Nanobody designs against Altered inheritance of mitochondria protein 1

The target is Altered inheritance of mitochondria protein 1 from Saccharomycetales.

Target sequence: MFRSLARKLPQARLGRRFLSSDMDEYETMIYKKLAQELEPSNLSVRDISGGCGSMFAINIESPKFKGLPMIKQHRLVNELLKDEIAKWHGLQLKTKAKK

Starting nanobody, numbered sequentially along the chain: DVQLVESGGGLVQAGGSLRLSCAASGFTFSDYFMYWGRQAPGKGREWVSGIDPVGDRPAYASSVKGRFTISRDNAKNTLYLQMNNLKPEDTALYYCVKTRDESVQYIGIFDEDDYWGQGTQVTVSS

Computed backbone of the complex, before any changes:
Amino acid sequence: MFRSLARKLPQARLGRRFLSSDMDEYETMIYKKLAQELEPSNLSVRDISGGCGSMFAINIESPKFKGLPMIKQHRLVNELLKDEIAKWHGLQLKTKAKK
Amino acid sequence: DVQLVESGGGLVQAGGSLRLSCAASGFTFSDYFMYWGRQAPGKGREWVSGIDPVGDRPAYASSVKGRFTISRDNAKNTLYLQMNNLKPEDTALYYCVKTRDESVQYIGIFDEDDYWGQGTQVTVSS
């Protein structure tokens, strides 16, 4: 059962909201940093540690990844977020180049 | 077929060391994140350590940091785990794990749908 927000979740909305009440301030900070630097066509940042800010799932599709092998795509994100990732206990990172 | 064959486990006294190996075949080893998982008797699976495709960025669970060292040799398609200062709590079946999708990097967490080897038993006596 979701906390209070889940009981009112609108069915017609997209699965992701820009700087919305569905992300906490820290998730939003991470999201903005990636959005600004990598100009993604698709981006999701989720705290998967139950709100503790220590485990994240990140999915990012970006034209900045075009022509890069997968390890270099991951490296771009890892270097951009190196200080944050050093404090986290877990990360699931999925990258995709824009078609 | 993806095959992951772990070896190097055994019985060791507390404070001792073991080196685990995982021979990989059936995929392009150098394209994938690899990690070690473990399962102690009566417990769920636990992420232990992971390493990026080139071997530059090891990561460790807090319970093993400073004692375990992950490495890989892409020329030999082999993943390693050097385990030092072993404790009875490290007793477990240790698994070599390949991520299902080369586009995904895992640190500190795992997906049970990844490819897991059969495991090698490590038993640490007090």
């Amino acid at each position: 059962m979701f906390r209070s927000l889940a009981r009112k979740l609108p069915q017609a909305r997209l699965g992701r909201r820009f700087l919305s009440s569905d992300m906490d301030e820290y998730e939003t900070m991470i999201y903005k940093k990636l959005a600004q630097e990598l100009e993604p066509s698709n981006l999701s940042v989720r705290d998967i540690s139950g709100g503790c800010g220590s485990m994240f799932a990140i999915n990012i599709e970006s034209p900045k990844f075009k022509g890069l092998p997968m390890i270099k795509q991951h490296r771009l994100v890892n270097e951009l977020l190196k200080d944050e990732i050093a404090k986290w206990h877990g990360l699931q990172l999925k990258t995709k180049a824009k078609k | 077929d993806v095959q992951l064959v772990e070896s190097g486990g055994g019985l060791v006294q507390a404070g001792g060391s073991l080196r685990l190996s995982c021979a990989a075949s059936g995929f392009t080893f150098s394209d994938y994140f690899m990690y070690w998982g473990r399962q102690a008797p009566g417990k769920g699976r636990e992420w232990v350590s992971g390493i990026d495709p080139v071997g530059d960025r090891p990561a460790y669970a807090s319970s093993v940091k400073g004692r375990f060292t992950i490495s890989r040799d892409n020329a030999k398609n082999t993943l390693y785990l050097q385990m030092n200062n072993l404790k009875p709590e490290d007793t477990a079946l240790y698994y070599c794990v390949k991520t299902r999708d080369e586009s995904v990097q895992y640190i500190g967490i795992f997906d049970e749908d990844d490819y897991w080897g059969q495991g090698t038993q490590v038993t640490v006596s007090s």

All structures and outcomes here are computed rather than measured, with each effect inferred by comparing predicted complexes.

For binding to the target, S103W in CDR3 is predicted to be highly beneficial. The binder's S103 lies against target M70 and makes backbone hydrogen bonds with H74 and T95. Tryptophan gives up the T95 bond, keeps the rest and reaches I71, so its broad ring plausibly covers more of this nonpolar patch on the target's helix. Elsewhere, binder I109 gains contact with target G90, while binder Q105 leaves H74. This design becomes the template.

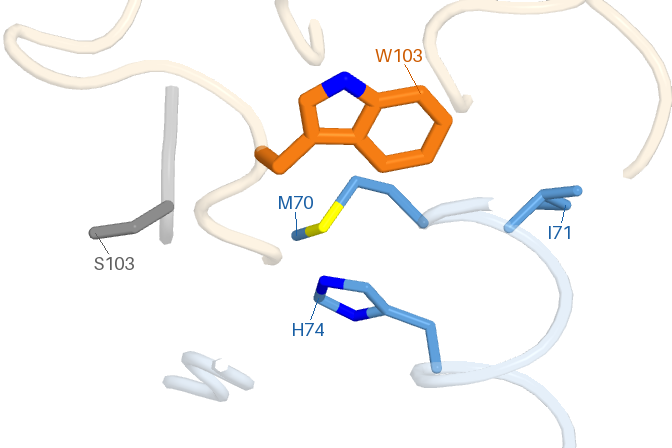
S103W near target M70, I71 and H74, with the old binder laid onto the new pose, the old side chain in gray, the new one in orange and target residues in blue. These views use one predicted model apiece and draw its polar contacts as dashes; the text follows the consensus of the predictions, so the two can differ.

With E102P, binding is expected to be far looser than the template's. The binder's E102, in CDR3, has no lasting contact with the target, yet with proline there the complex can no longer be modelled confidently. Proline restricts the backbone and removes its amide hydrogen, which may distort the loop just ahead of the residues that bind.

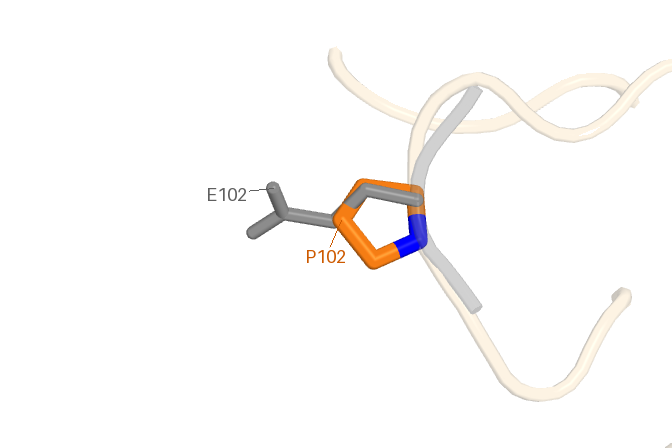
E102P, with no target residue close enough to draw.

With E102P/Y106R, predicted binding goes down sharply. In the template, binder Y106 rests against and hydrogen-bonds to target Q92, but the variant has no reliable placement to compare. Proline alone has the same effect, so this design says little about arginine at 106.

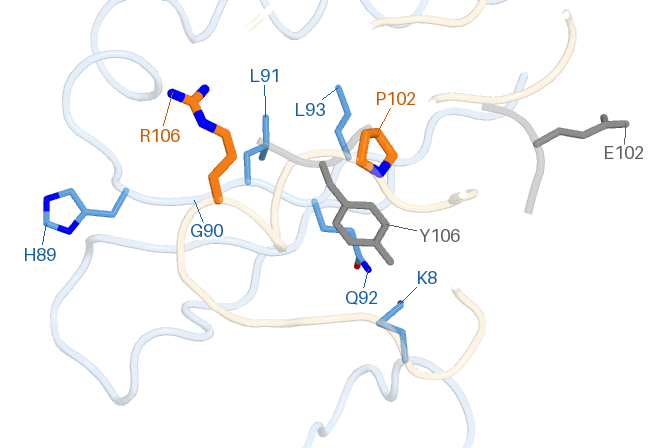
E102P/Y106R laid onto the earlier design's pose, with target K8 and H89 through L93.

The R100G/D113T variant's predicted grip on the target is looser than before. Neither CDR3 position holds a persistent contact before or after the swaps, but the binder settles differently on the target. The original charged residues may help shape the loop, though the contacts do not explain the loss or assign it to either swap.

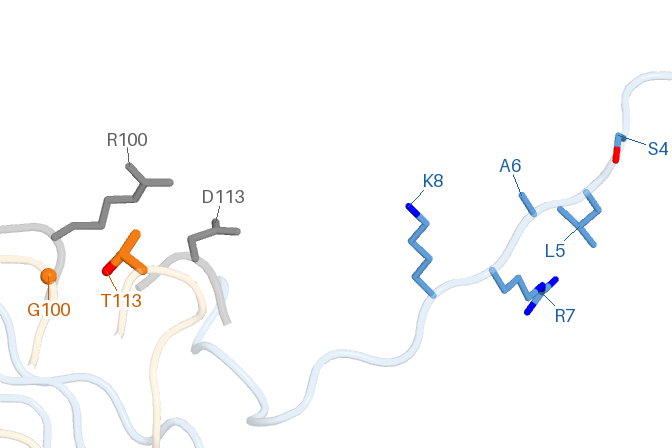
R100G/D113T with target S4, L5, A6, R7 and K8.

F33Y/Y106R is predicted to benefit binding. In CDR1, F33 leans on target H74, and tyrosine keeps that contact while adding a hydrogen bond, as its hydroxyl allows. At binder position 106, arginine retains a hydrogen bond to target Q92 without the old ring's packing. Binder W103 also gains contact with H74, and binder V104 with Q92. The new bond to H74 is a plausible contributor, but the swaps arrive together and neither can take the credit. Both enter the template.

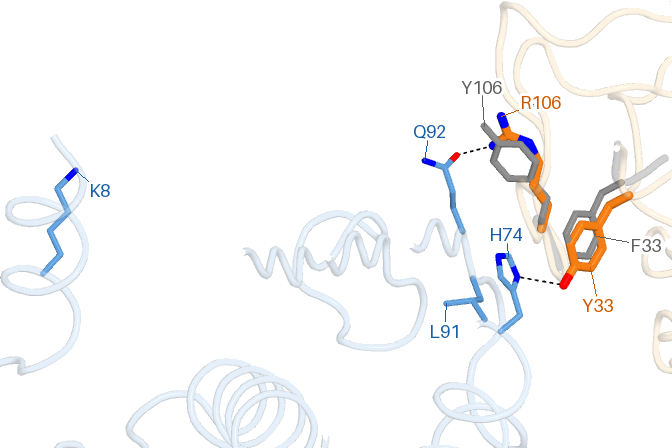
F33Y/Y106R with target K8, H74, L91 and Q92.

With W103S, which restores the original serine, predicted binding is tighter than the template's. The ring's packing against target M70, I71 and H74 goes, the backbone bond to H74 stays, and the one to T95 returns. Binder D52 gains a salt bridge with target R75. Binder Q105 regains H74 but loses its packing against L93, and binder V104 leaves Q92. The preference at 103 evidently depends on its surroundings: with Y33 and R106 present, a small residue may let the binder seat better. The template now differs from the start only by F33Y/Y106R.

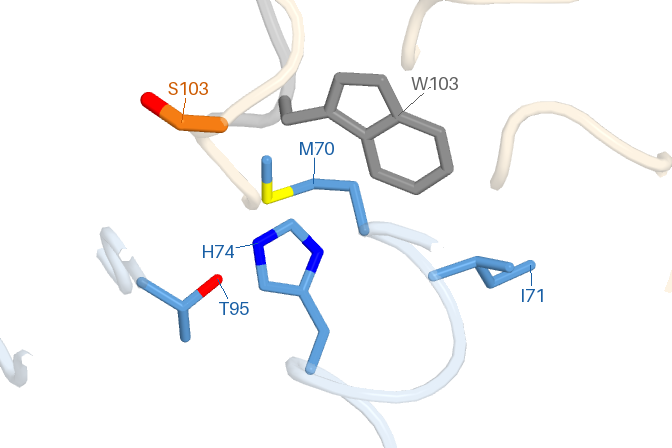
W103S with target M70, I71, H74 and T95.

With Y33I, modelled binding falls steeply. The binder's tyrosine both packs with and hydrogen-bonds to target H74, whereas isoleucine only grazes it. A shorter, branched side chain with no polar group seems a poor partner for the histidine ring. Binder Q105 recovers its packing against target L93, but the template keeps Y33.

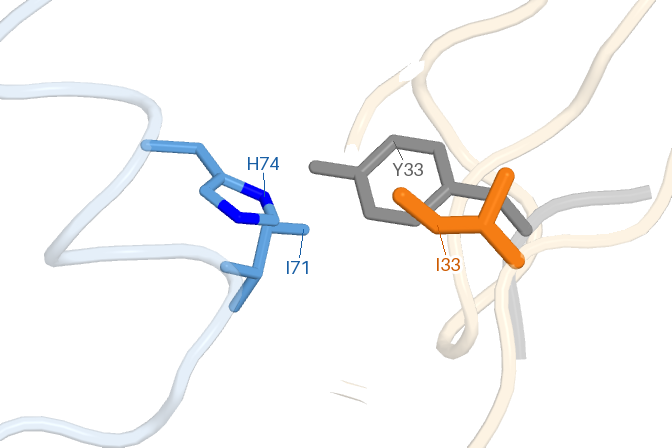
Y33I with target I71 and H74.

The S103E variant's computed grip is much looser than before. Glutamate keeps the backbone bond to target H74 and reaches M70, but loses the backbone bond to T95, while binder Q105 gains packing against L93. Tryptophan also gives up T95 and improves on the starting design, so that loss is unlikely to be the whole explanation. Placing a negative charge beside nonpolar M70 may be the additional cost.

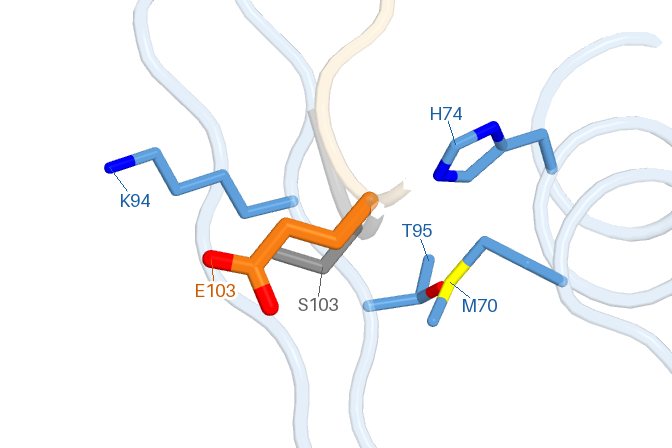
S103E with target M70, H74, K94 and T95.

For binding to the target, R106F is predicted to be harmful. The binder's arginine hydrogen-bonds to target Q92, while phenylalanine can only rest against it. Tyrosine also makes a hydrogen bond here, which suggests that the glutamine is best met by a side chain with a polar tip.

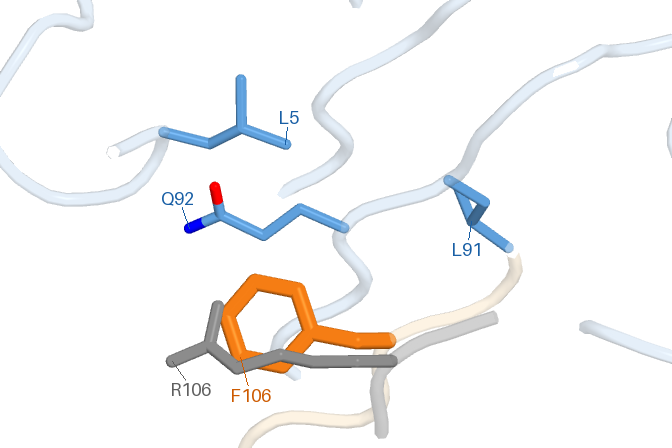
R106F with target L5, L91 and Q92, the old binder laid onto the new pose.

I107W/I109F is expected to be a looser binder than the template. Binder I107 sits against target L91 and pairs with its backbone, and binder I109 covers G90, L91 and Q92 on the same strand. The aromatic replacements keep all of this, with W107 extending to target I85, W88, H89 and G90, and F109 to I48 and M55. The wider contact brings no advantage, perhaps because the rings fit awkwardly, and the cost cannot be divided between them from this design.

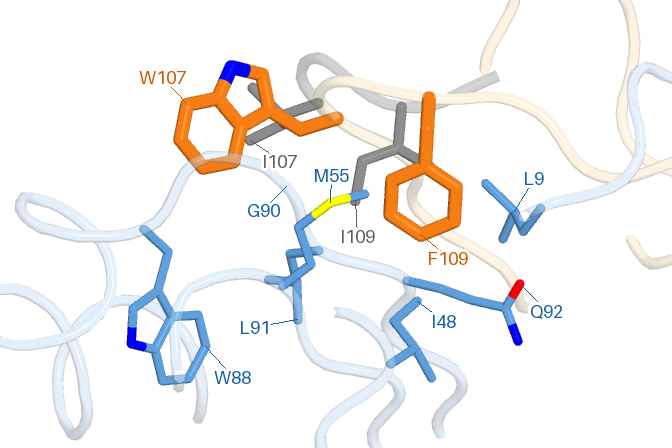
I107W/I109F with target L9, I48, M55, W88, G90, L91 and Q92, the old binder laid onto the new pose.

With V104L, predicted binding goes down. Either residue at this CDR3 position lies against target K94, so the contacts do not explain the difference. Valine favors an extended backbone more than leucine does, which could matter between binder S103 and Q105, both of which pair with the target's strand.

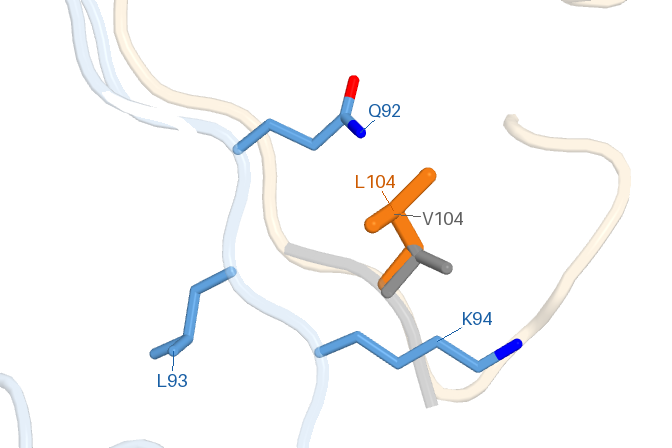
V104L with target Q92, L93 and K94.

The G108L variant's modelled hold on the target is far looser than before. The binder's glycine only brushes target H89 and G90, and leucine makes real contact with H89. Over in CDR2, however, D52 and D56 lose their salt bridges to target R75. A side chain at 108 may alter the CDR3 backbone or tilt the binder enough to disturb that other part of the interface.

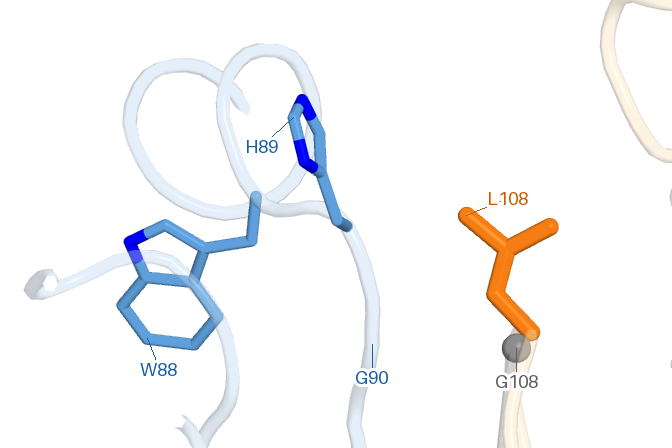
G108L with target W88, H89 and G90.

Q105M is predicted to be very harmful to binding. The binder's Q105 links the target's helix and strand, lying against H74, hydrogen-bonding to N78 and pairing with the backbone of L93. Methionine holds none of these contacts and the binder moves, with its D52 losing target I71 and its D56 losing the salt bridge to R75. Methionine is similar in size but has no amide, so glutamine's hydrogen bonding probably helps fix the whole arrangement.

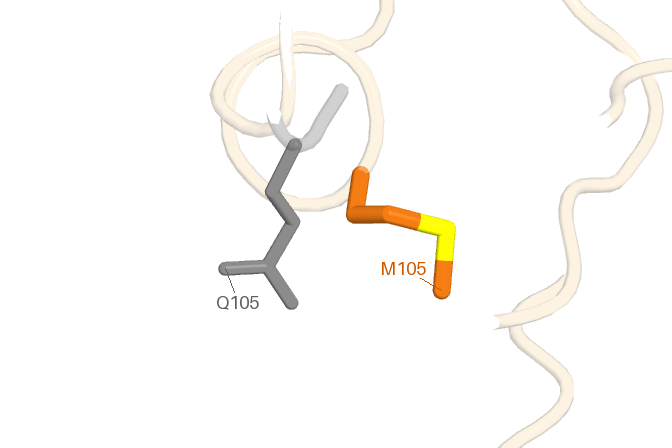
Q105M with the old binder laid onto the new pose and no target residue close enough to draw.

With R57K/G108E, binding is expected to be much looser than the template's. In CDR2, R57 lies against target R75 despite their like charges, while lysine hardly reaches it. Glutamate at binder position 108 skims target H89 and G90 just as glycine does, and the binder changes its seating. Leucine at 108 also fares badly, making the loss of glycine a reasonable suspect, but R57K may contribute too.

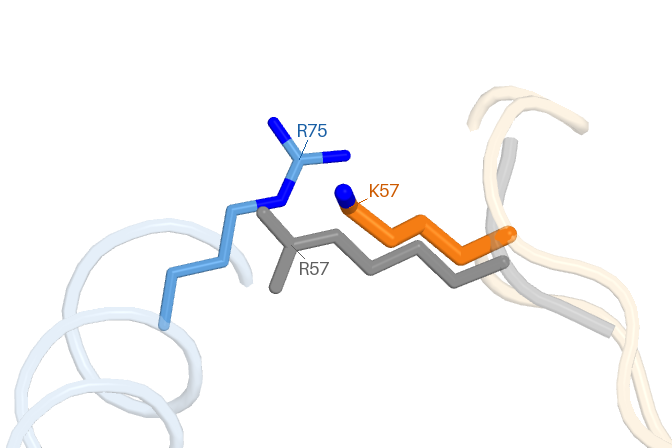
R57K with target R75.

With I109V, computed binding drops a long way. Valine at this CDR3 position still meets target G90 and Q92 but no longer reaches L91. The swap removes just one carbon, so isoleucine's length appears important for filling the nonpolar space beside that leucine.

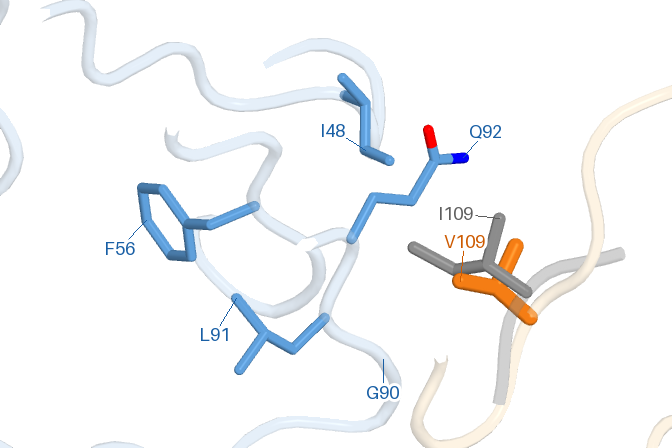
I109V with target I48, F56, G90, L91 and Q92.

The E102Y variant's predicted grip is about as tight as before. The binder's glutamate only skirts target M70 and H74, and tyrosine settles against M70 with no clear benefit. This peripheral position seems able to take a large ring, consistent with proline's trouble lying in the backbone. The template keeps E102.

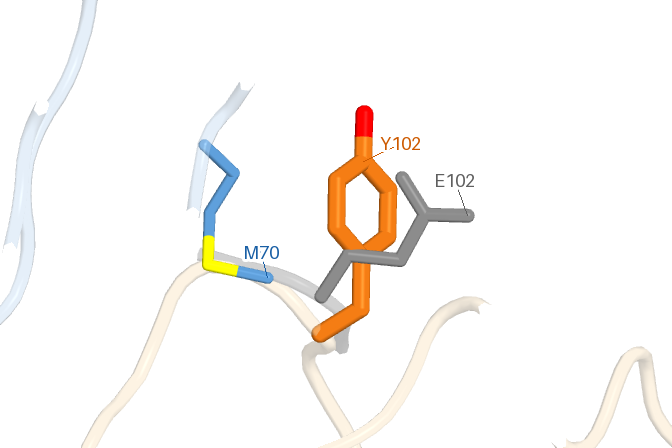
E102Y with target M70.

For binding to the target, I107W on its own is predicted to be harmful. Tryptophan preserves the binder's backbone bond and packing with target L91, and adds I85 and G90. No lost contact accounts for the result, though the compact, branched isoleucine may suit strand pairing better. This swap could be enough to explain the I107W/I109F result, leaving the effect of F109 unresolved.

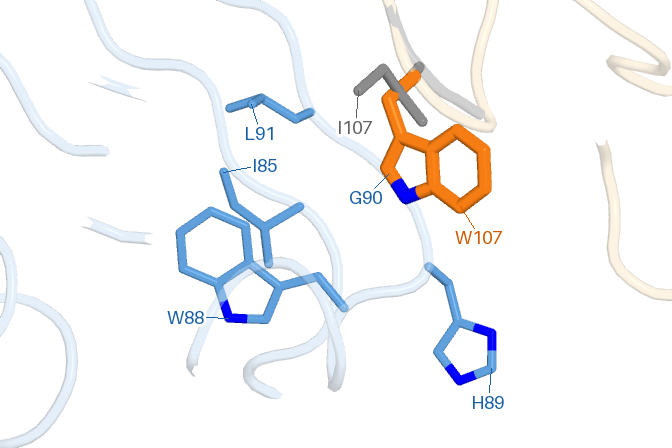
I107W with target I85, W88, H89, G90 and L91.

E102R/R106T is predicted to bind far more loosely than the template. At binder position 102, arginine remains as marginal to target M70 and H74 as glutamate. At 106, threonine loses the hydrogen bond to target Q92 and only just reaches it and L91, while binder Q105 gains packing against L93. Threonine is polar but may be too short, which fits the R106F result, although the charge reversal at 102 could also matter.

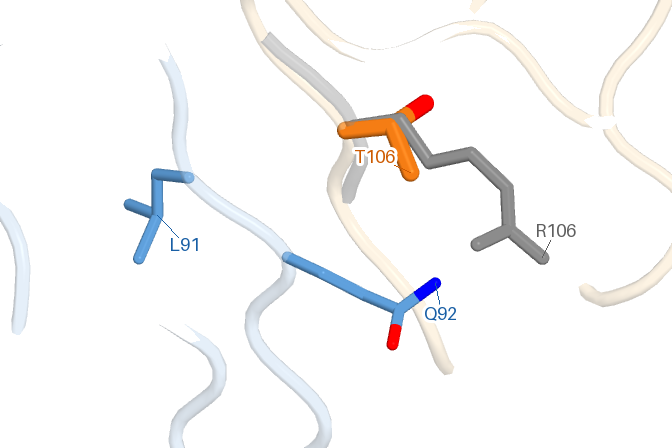
R106T with target L91 and Q92.

With D52N, predicted binding goes down sharply. Asparagine keeps this CDR2 position's contact with target I71 but cannot form aspartate's salt bridge to R75. The side chains are nearly the same shape, which points to the negative charge as the important feature. The template keeps D52.

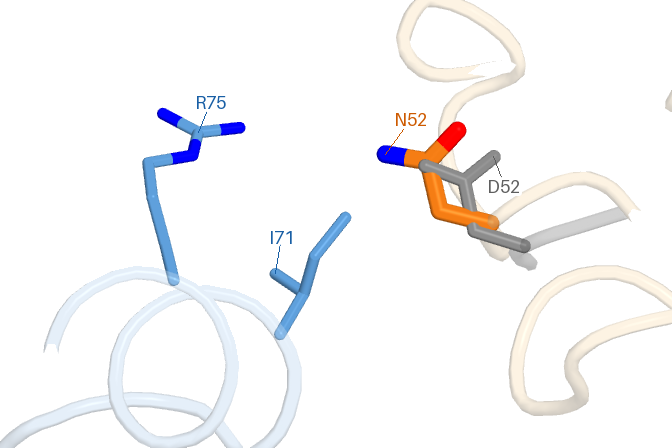
D52N with target I71 and R75.

The best design overall is the starting nanobody with F33Y/Y106R. Its interface is modelled with confidence, and it is predicted to bind far better than the start.

Final sequence: DVQLVESGGGLVQAGGSLRLSCAASGFTFSDYYMYWGRQAPGKGREWVSGIDPVGDRPAYASSVKGRFTISRDNAKNTLYLQMNNLKPEDTALYYCVKTRDESVQRIGIFDEDDYWGQGTQVTVSS

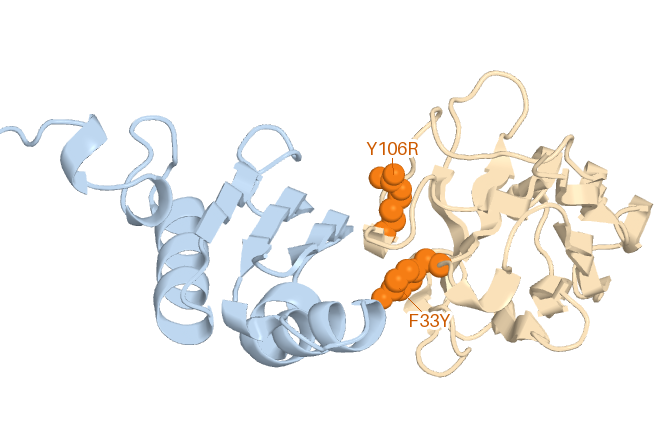
The final complex, with the target in pale blue, the binder in pale orange and the side chains that differ from the start as orange spheres.

The predictions favor a binder that engages the target's helix around I71 to N78 together with its strand from G90 to T95. On the helix, they favor a hydrogen-bonding aromatic at binder position 33 against H74, and a negative charge at 52 facing R75. Binder D56 also pairs with R75, and V54 covers I71. A glutamine at binder position 105 joins the two surfaces through target H74, N78 and L93.

Along the strand, the backbones of binder residues 103, 105 and 107 bond to target T95, L93 and L91. The preferred side chains are serine at 103 once Y33 and R106 are present, valine at 104, a long hydrogen-bonding residue at 106, glycine at 108, and isoleucine at 107 and 109.

The changes to avoid, on these predictions, are proline at 102, glutamate at 103, extra bulk at 104, 107 or 108, a shorter residue at 109, and loss of the polar interactions at 33, 52, 105 or 106. Touching more of the target is no guarantee of better predicted binding, and CDR3 residues that make no contact may still be needed to hold the loop in shape.